The target is phosphatidylglycerophosphatase A from Bacilli, possibly a single domain of the full protein. The site is a mostly helical surface bordered by a loop, and the binder is an 82-residue minibinder with three helices.

Target sequence: MVQSSSKLHKVALERLKERGVSLEEIAELVYDLQKPYIADISMEICVENVRSVIKKREVQNTILTGIELDVLCEQGKLSSPLQEIIQEDEGLYGIDEILALSIVNVYGSIGFTNYGFLDKTKPKLISKLDDHQNKDQTHTFLDDIVGAIAAAAASRLAHDDPGISDIMK

Starting binder: NEERRYIRRMMRDIKYNLNMMMRLADASDDPRSEVYKVIIRYLLEKLEDLRRNADDIDDEELIQALQELEILVMILFRLMRQ

The site takes in the target's D32 to Y37, S109 to T121, A158 and H159, and loop residues between I164 and M168. All structures and binding effects here come from computation, and none has been measured. Each candidate makes replacements in the reference, the best design so far, and is compared with it.

## Candidate 1

The binder's L79, on helix 3, has no steady contact with the target. What does L79E do?

Prediction: The candidate binds better, and L79E enters the reference. The glutamate makes no steady contact either, so the interface offers no direct explanation.

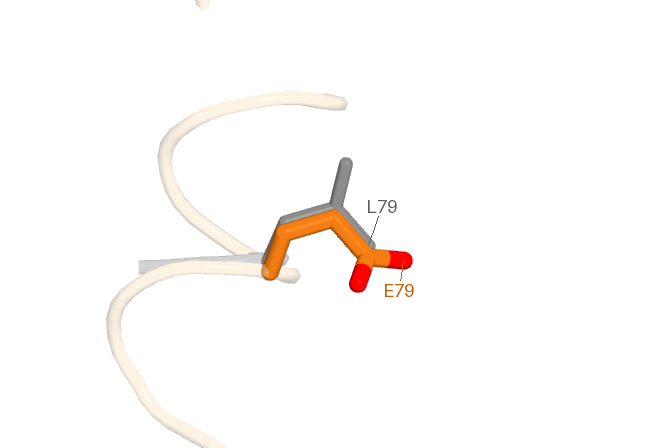
L79E, with no target residue near enough to draw; close-ups show old side chains in gray, new ones in orange and target residues in blue. Here and below, any dashes link polar atoms that lie close in one sampled model; a bond that most other predictions lack is treated as absent in the text.

## Candidate 2

On binder helix 1, N17 hydrogen-bonds to the target's S109 and T113 and lies against I110 and T113. How does N17K fare?

Prediction: It is expected to bind worse, so N17 stays. Lysine touches all of these target residues but loses the hydrogen bond to T113. A short amide, able to both donate and accept hydrogen bonds, probably suits these neighboring hydroxyls better than a long, charged chain.

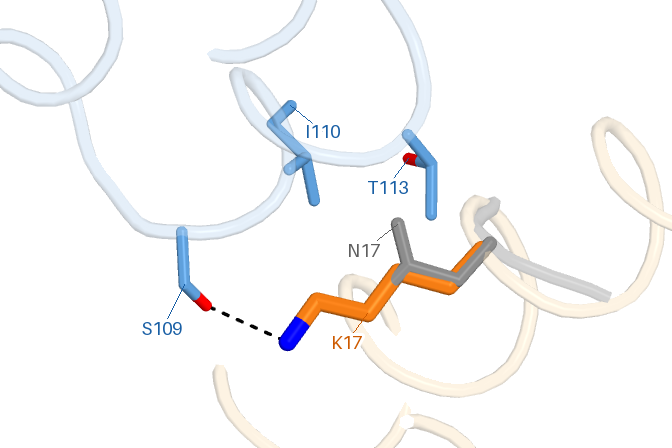
N17K with target residues S109, I110 and T113.

## Candidate 3

The binder's R8, on helix 1, has no lasting target contact. Its R81, on helix 3, rests on the target's G116, forms a salt bridge with D119 and makes a backbone hydrogen bond to K120. What follows from R8L+R81K?

Prediction: The pair binds worse and is dropped. L8 reaches the target's M168, while K81 keeps the G116 and K120 contacts without the salt bridge. That loss may matter, but neither replacement is tested alone.

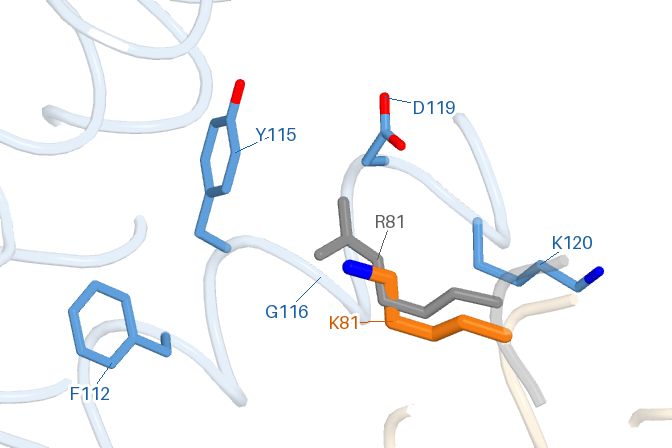
R81K with target residues F112, Y115, G116, D119 and K120.

## Candidate 4

Neither R8 nor R51, on binder helix 2, touches the target steadily. Does R8E+R51V change anything?

Prediction: This candidate is predicted to bind better and becomes the reference. E8 only grazes the target's M168, and V51 its I167. Contact with the target's H159 passes from the binder's R12 to R9. These small shifts leave the cause unclear, though the binder's reduced positive charge could contribute.

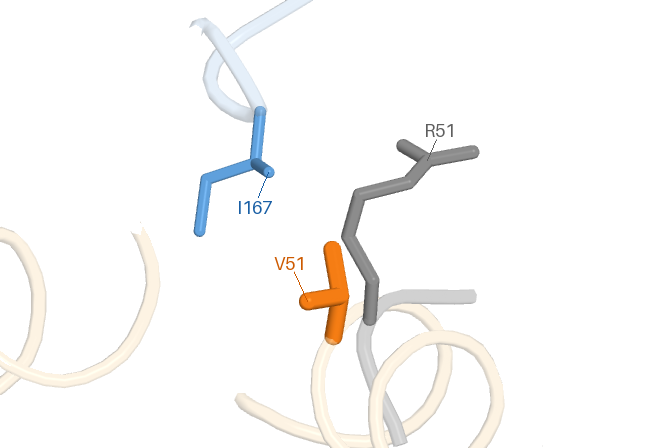
R51V beside the target's I167.

## Candidate 5

The binder's M11, on helix 1, meets the target's I167. Its F77, on helix 3, covers the target's F112, T113 and G116. What happens with M11V+F77H?

Prediction: Modelled binding is far worse, and both are rejected. V11 touches the target's M168 instead, and H77 retains only T113. A polar ring is plausibly a poor partner for the nonpolar surface at F112 and G116, although M11V may share the blame.

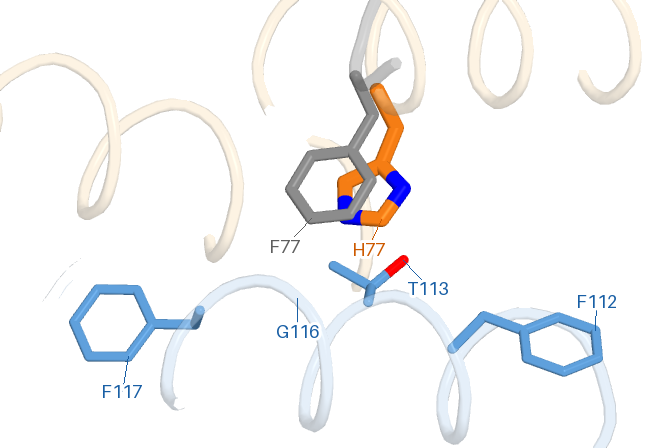
F77H with target residues F112, T113, G116 and F117.

## Candidate 6

On binder helix 1, Y16 hydrogen-bonds to the target's Q34 and N114 and also nestles against Y37, I110 and A158. A turn along, M20 lies on the target's Y37, T113 and F117. What is the effect of Y16H+M20G?

Prediction: The candidate is expected to bind far worse and is set aside. It finds no reliable placement on the target, so its contacts cannot be read. Histidine lacks tyrosine's reach, while glycine removes a hydrophobic side chain and tends to loosen helices. Either could be responsible.

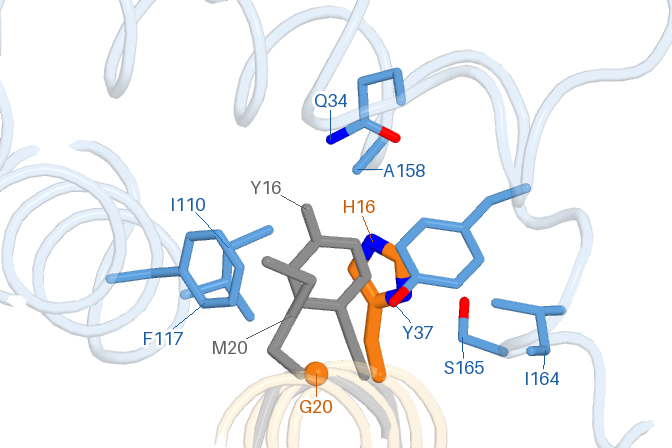
Y16H+M20G laid onto the earlier design's pose, with target residues including Q34, Y37, I110 and F117.

## Candidate 7

The binder's R12 brushes the target loop from P162 to M168, and N19 brushes the target's Y37. Further along helix 1, R23 hydrogen-bonds to the target's Y37 and the backbone of D32 and L33, and leans on P36 and F117. How does R12M+N19L+R23L compare?

Prediction: It binds far worse, leaving the reference unchanged. M12 settles on the target's I164 and S165, L19 on Y37, and L23 on Y37 and F117. Leucine cannot supply arginine's hydrogen bonds, and the new hydrophobic contacts seem not to compensate.

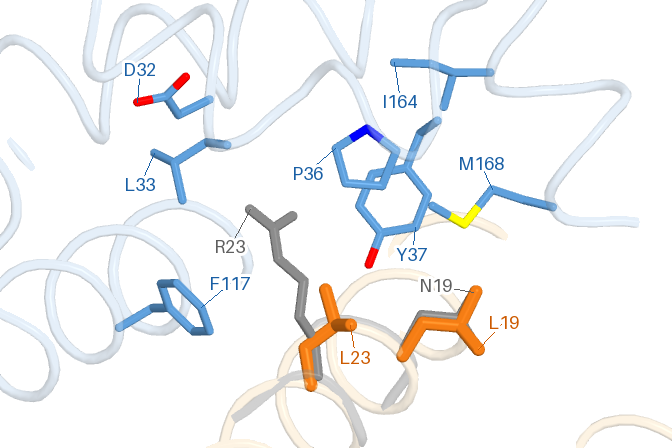
R23L and N19L with target residues including D32, L33, P36, Y37 and F117.

## Candidate 8

L44, on binder helix 2, has no steady target contact. The binder's F77 covers the target's F112, T113 and G116, and R81 touches G116 and pairs with D119. What does L44E+F77M+R81M bring?

Prediction: Better binding is predicted, and all three are carried forward. M77 keeps the phenylalanine's partners, M81 lies on the target's F112 and G116, and E44 makes no steady contact. The binder's N19 also gains a hydrogen bond to the target's Y37. Flexible methionines may fit this nonpolar patch well, though no replacement can be credited alone. The D119 salt bridge is evidently dispensable here, so its loss need not explain candidate 3.

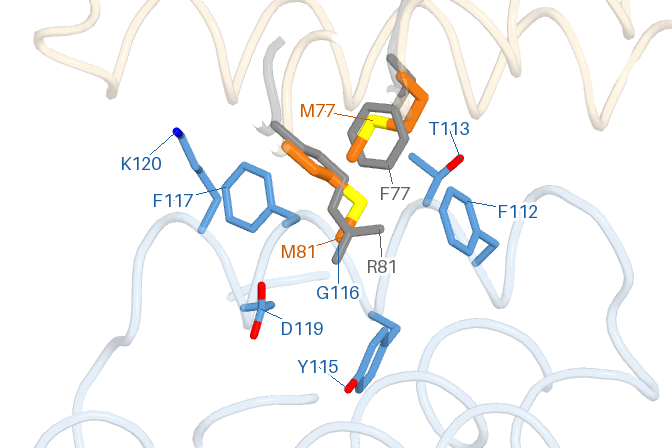
F77M and R81M with target residues including F112, T113, G116 and D119.

## Candidate 9

The binder's R9 rests against the target's H159, while R23 holds the target's Y37 and the backbone of D32 and L33. What comes of R9Q+R23E?

Prediction: The pair is computed to bind worse and is not kept. Q9 only skims H159. E23 still bonds to the target's Y37 and touches F117 but loses the backbone bonds, probably because a carboxylate cannot donate to carbonyl oxygens. The binder's Y16 and N19 also lose contacts with Y37.

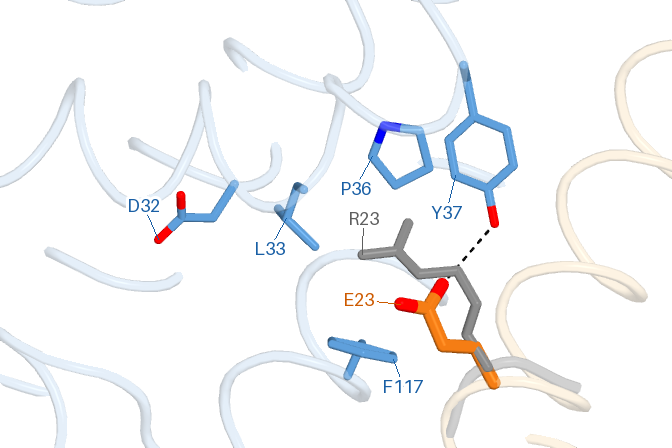
R23E with target residues D32, L33, P36, Y37 and F117.

## Candidate 10

On binder helix 1, K15 touches the target's I167 and M168, R23 bonds to its D32, L33 and Y37, and L24 sits against its F117 and K120. How does K15Y+R23Q+L24G perform?

Prediction: The candidate binds far worse, with no convincing bound arrangement, and is discarded. Shortening residue 23 while stripping the side chain from 24 plausibly undermines this end of the helix. The part played by K15Y is unknown.

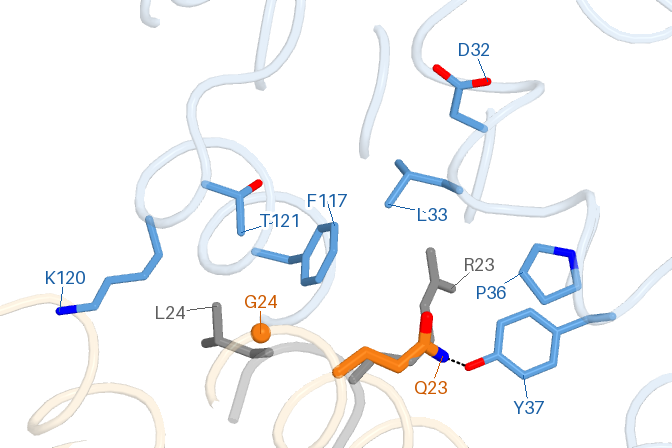
R23Q and L24G with target residues including D32, L33, Y37, F117 and K120.

## Candidate 11

The binder's D13, on helix 1, hydrogen-bonds to the target's H159 and touches I110. K15 meets the target's I167 and M168, and L24 its F117 and K120. What about D13S+K15I+L24I?

Prediction: Far worse binding is expected, so the reference stands. Both isoleucines keep their predecessors' partners. S13 still touches the target's I110 but bonds to S109 in place of H159, which the binder's R9 also releases. Losing H159 is one likely cost, and the branched isoleucines may also suit the helix less well.

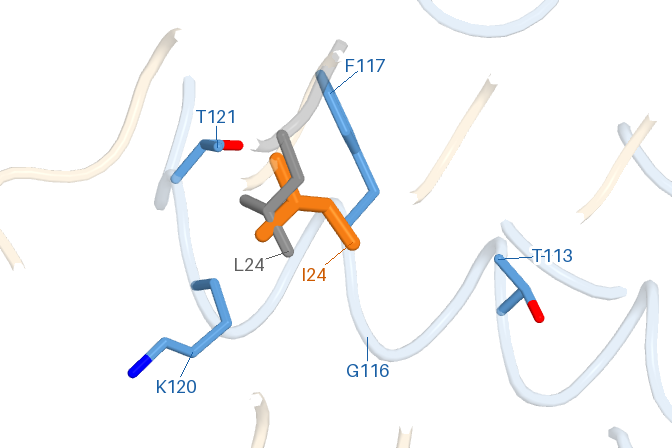
L24I with target residues T113, G116, F117, K120 and T121.

## Candidate 12

The binder's Y16 bonds to the target's Q34 and N114, and R23 to its D32, L33 and Y37. D30, in a binder loop, just reaches the target's K120. What results from Y16T+R23Y+D30Q?

Prediction: This set binds far worse and is left behind, with no dependable pose emerging. Threonine has a hydroxyl but is probably too short to stand in for tyrosine, and a tyrosine at 23 cannot donate as many hydrogen bonds as arginine. The separate effects are unresolved.

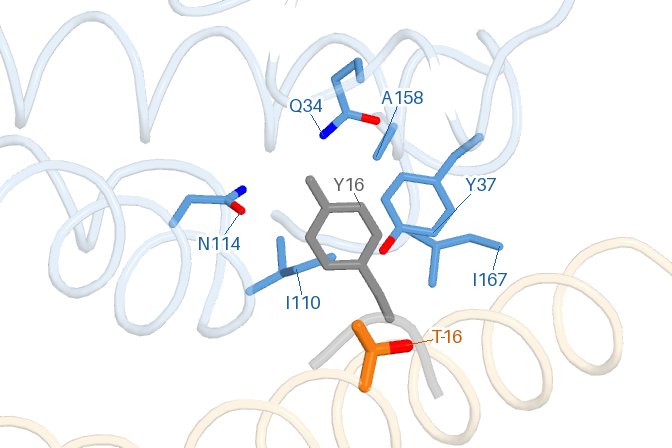
Y16T with target residues Q34, Y37, I110, N114, A158 and I167.

## Candidate 13

The binder's Y16, M20 and R23 line one face of helix 1, all touching the target's Y37, with the latter two also on F117. Where does Y16L+M20Q+R23K lead?

Prediction: The candidate is predicted to bind far worse and is not adopted. Its position on the target is too uncertain to assign contacts. Leucine lacks the hydroxyl, glutamine brings polarity to an aromatic surface, and lysine keeps the charge without arginine's broad bonding group. Any of these may contribute.

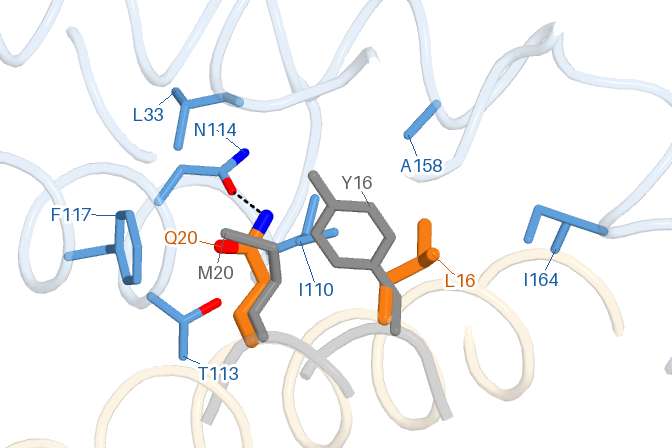
Y16L and M20Q with target residues including I110, T113, N114 and F117.

## Candidate 14

V35 and V38 on binder helix 2 and I71 on helix 3 have no steady target contacts. What does V35I+V38E+I71E do?

Prediction: It binds better and takes over as the reference. None of the new residues contacts the target steadily, but the binder's R32 is no longer close to the target's K120, a like-charge pairing that appeared in candidate 8. Relief of that repulsion may help, as might effects on the binder's own fold.

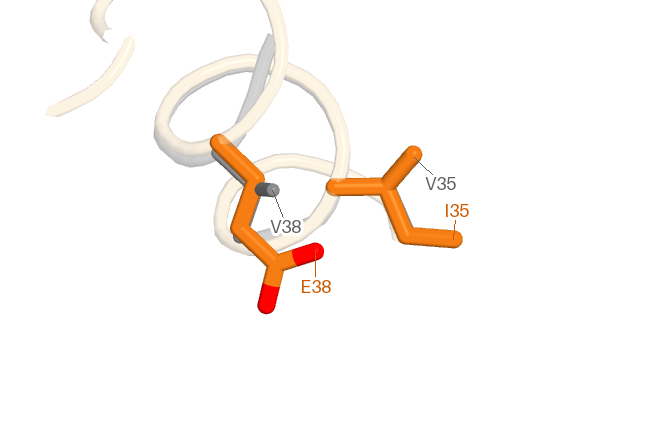
V35I and V38E, with no target residue near enough to draw.

## Candidate 15

In the reference, the binder's E8 has no lasting hold on the target. Does E8D matter?

Prediction: Binding is about the same, and E8 remains. D8 likewise has no steady partner, although the binder's Y16 picks up the target's I164. Side-chain length seems unimportant for an acid at this peripheral position.

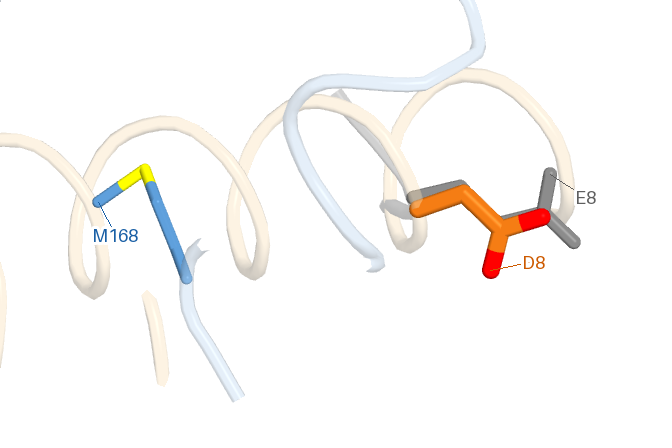
E8D near the target's M168.

## Candidate 16

The binder's D13 bonds to the target's H159, and R23 to its D32, L33 and Y37. E70, on binder helix 3, bonds to the target's S109. How does D13Q+R23Q+E70G turn out?

Prediction: The combination is expected to bind far worse and is rejected. Q13 keeps only its contact with the target's I110, Q23 only its bond to Y37, and G70 has no steady partner. Losing hydrogen bonds across the site probably explains the decline, though the shares cannot be separated.

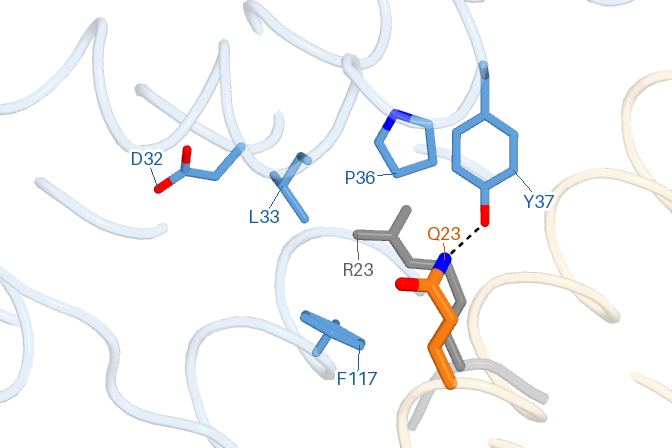
R23Q with target residues D32, L33, P36, Y37 and F117.

## Candidate 17

The binder's M77 spans the target's F112, T113 and G116. What is the effect of M77V?

Prediction: Computed binding is essentially unchanged, and M77 is retained. Valine touches only the target's F112, while the binder's M81 leaves F112 and gains F117. Since phenylalanine, methionine and valine are all accommodated, whereas the histidine candidate fares badly, nonpolar character may count for more than size.

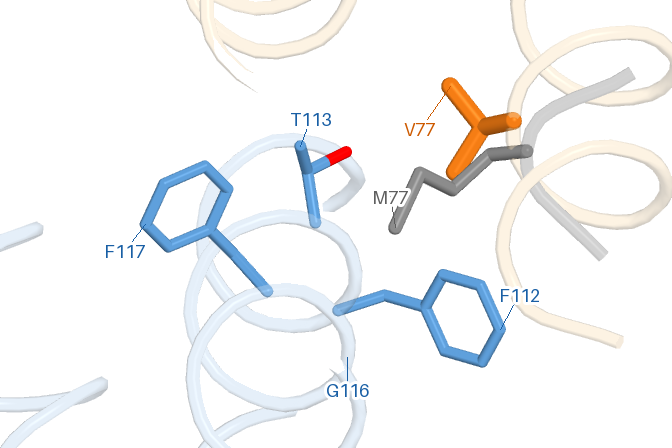
M77V with target residues F112, T113, G116 and F117.

## What the target wants

The best design is candidate 14, predicted to bind far better than the start. It carries R8E+V35I+V38E+L44E+R51V+I71E+F77M+L79E+R81M.

Final binder: NEERRYIERMMRDIKYNLNMMMRLADASDDPRSEIYKEIIRYLEEKLEDLVRNADDIDDEELIQALQELEELVMILMREMMQ

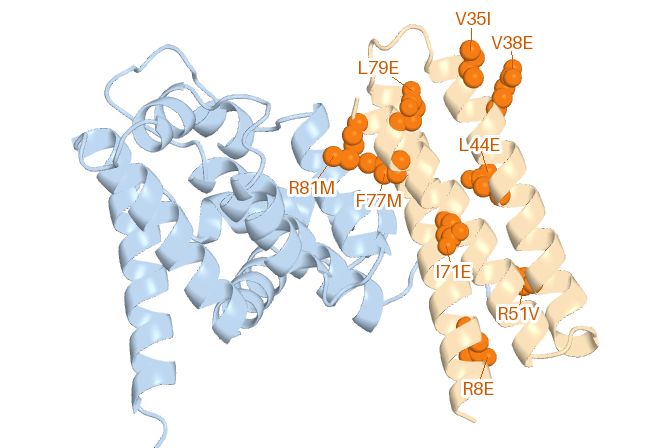
The final complex, with the target in pale blue, the binder in pale orange and side chains that differ from the start as orange spheres.

The predictions favor preserving the contact face of binder helix 1. Y16 supplies a ring and hydrogen bonds to the target's Q34 and N114, and R23 reaches the target's Y37 and the backbone of D32 and L33. Every candidate replacing either is predicted to bind worse, though always alongside other changes. The models also favor a short amide at binder position 17 for the target's S109 and T113, hydrophobic side chains at 20 and 24 against F117, and aspartate at 13 for H159.

On binder helix 3, the predictions favor nonpolar residues at 74, 77 and 81 around the target's F112, with E70 bonding to S109. A salt bridge to the target's D119 appears optional. Away from the interface, every improved candidate adds glutamate, although the contacts do little to explain why.

The predictions weigh against lysine at binder position 17 and, less certainly, against histidine at 77, glycine at contact positions, and giving up the hydrogen bonds of helix 1 for extra hydrophobic contact.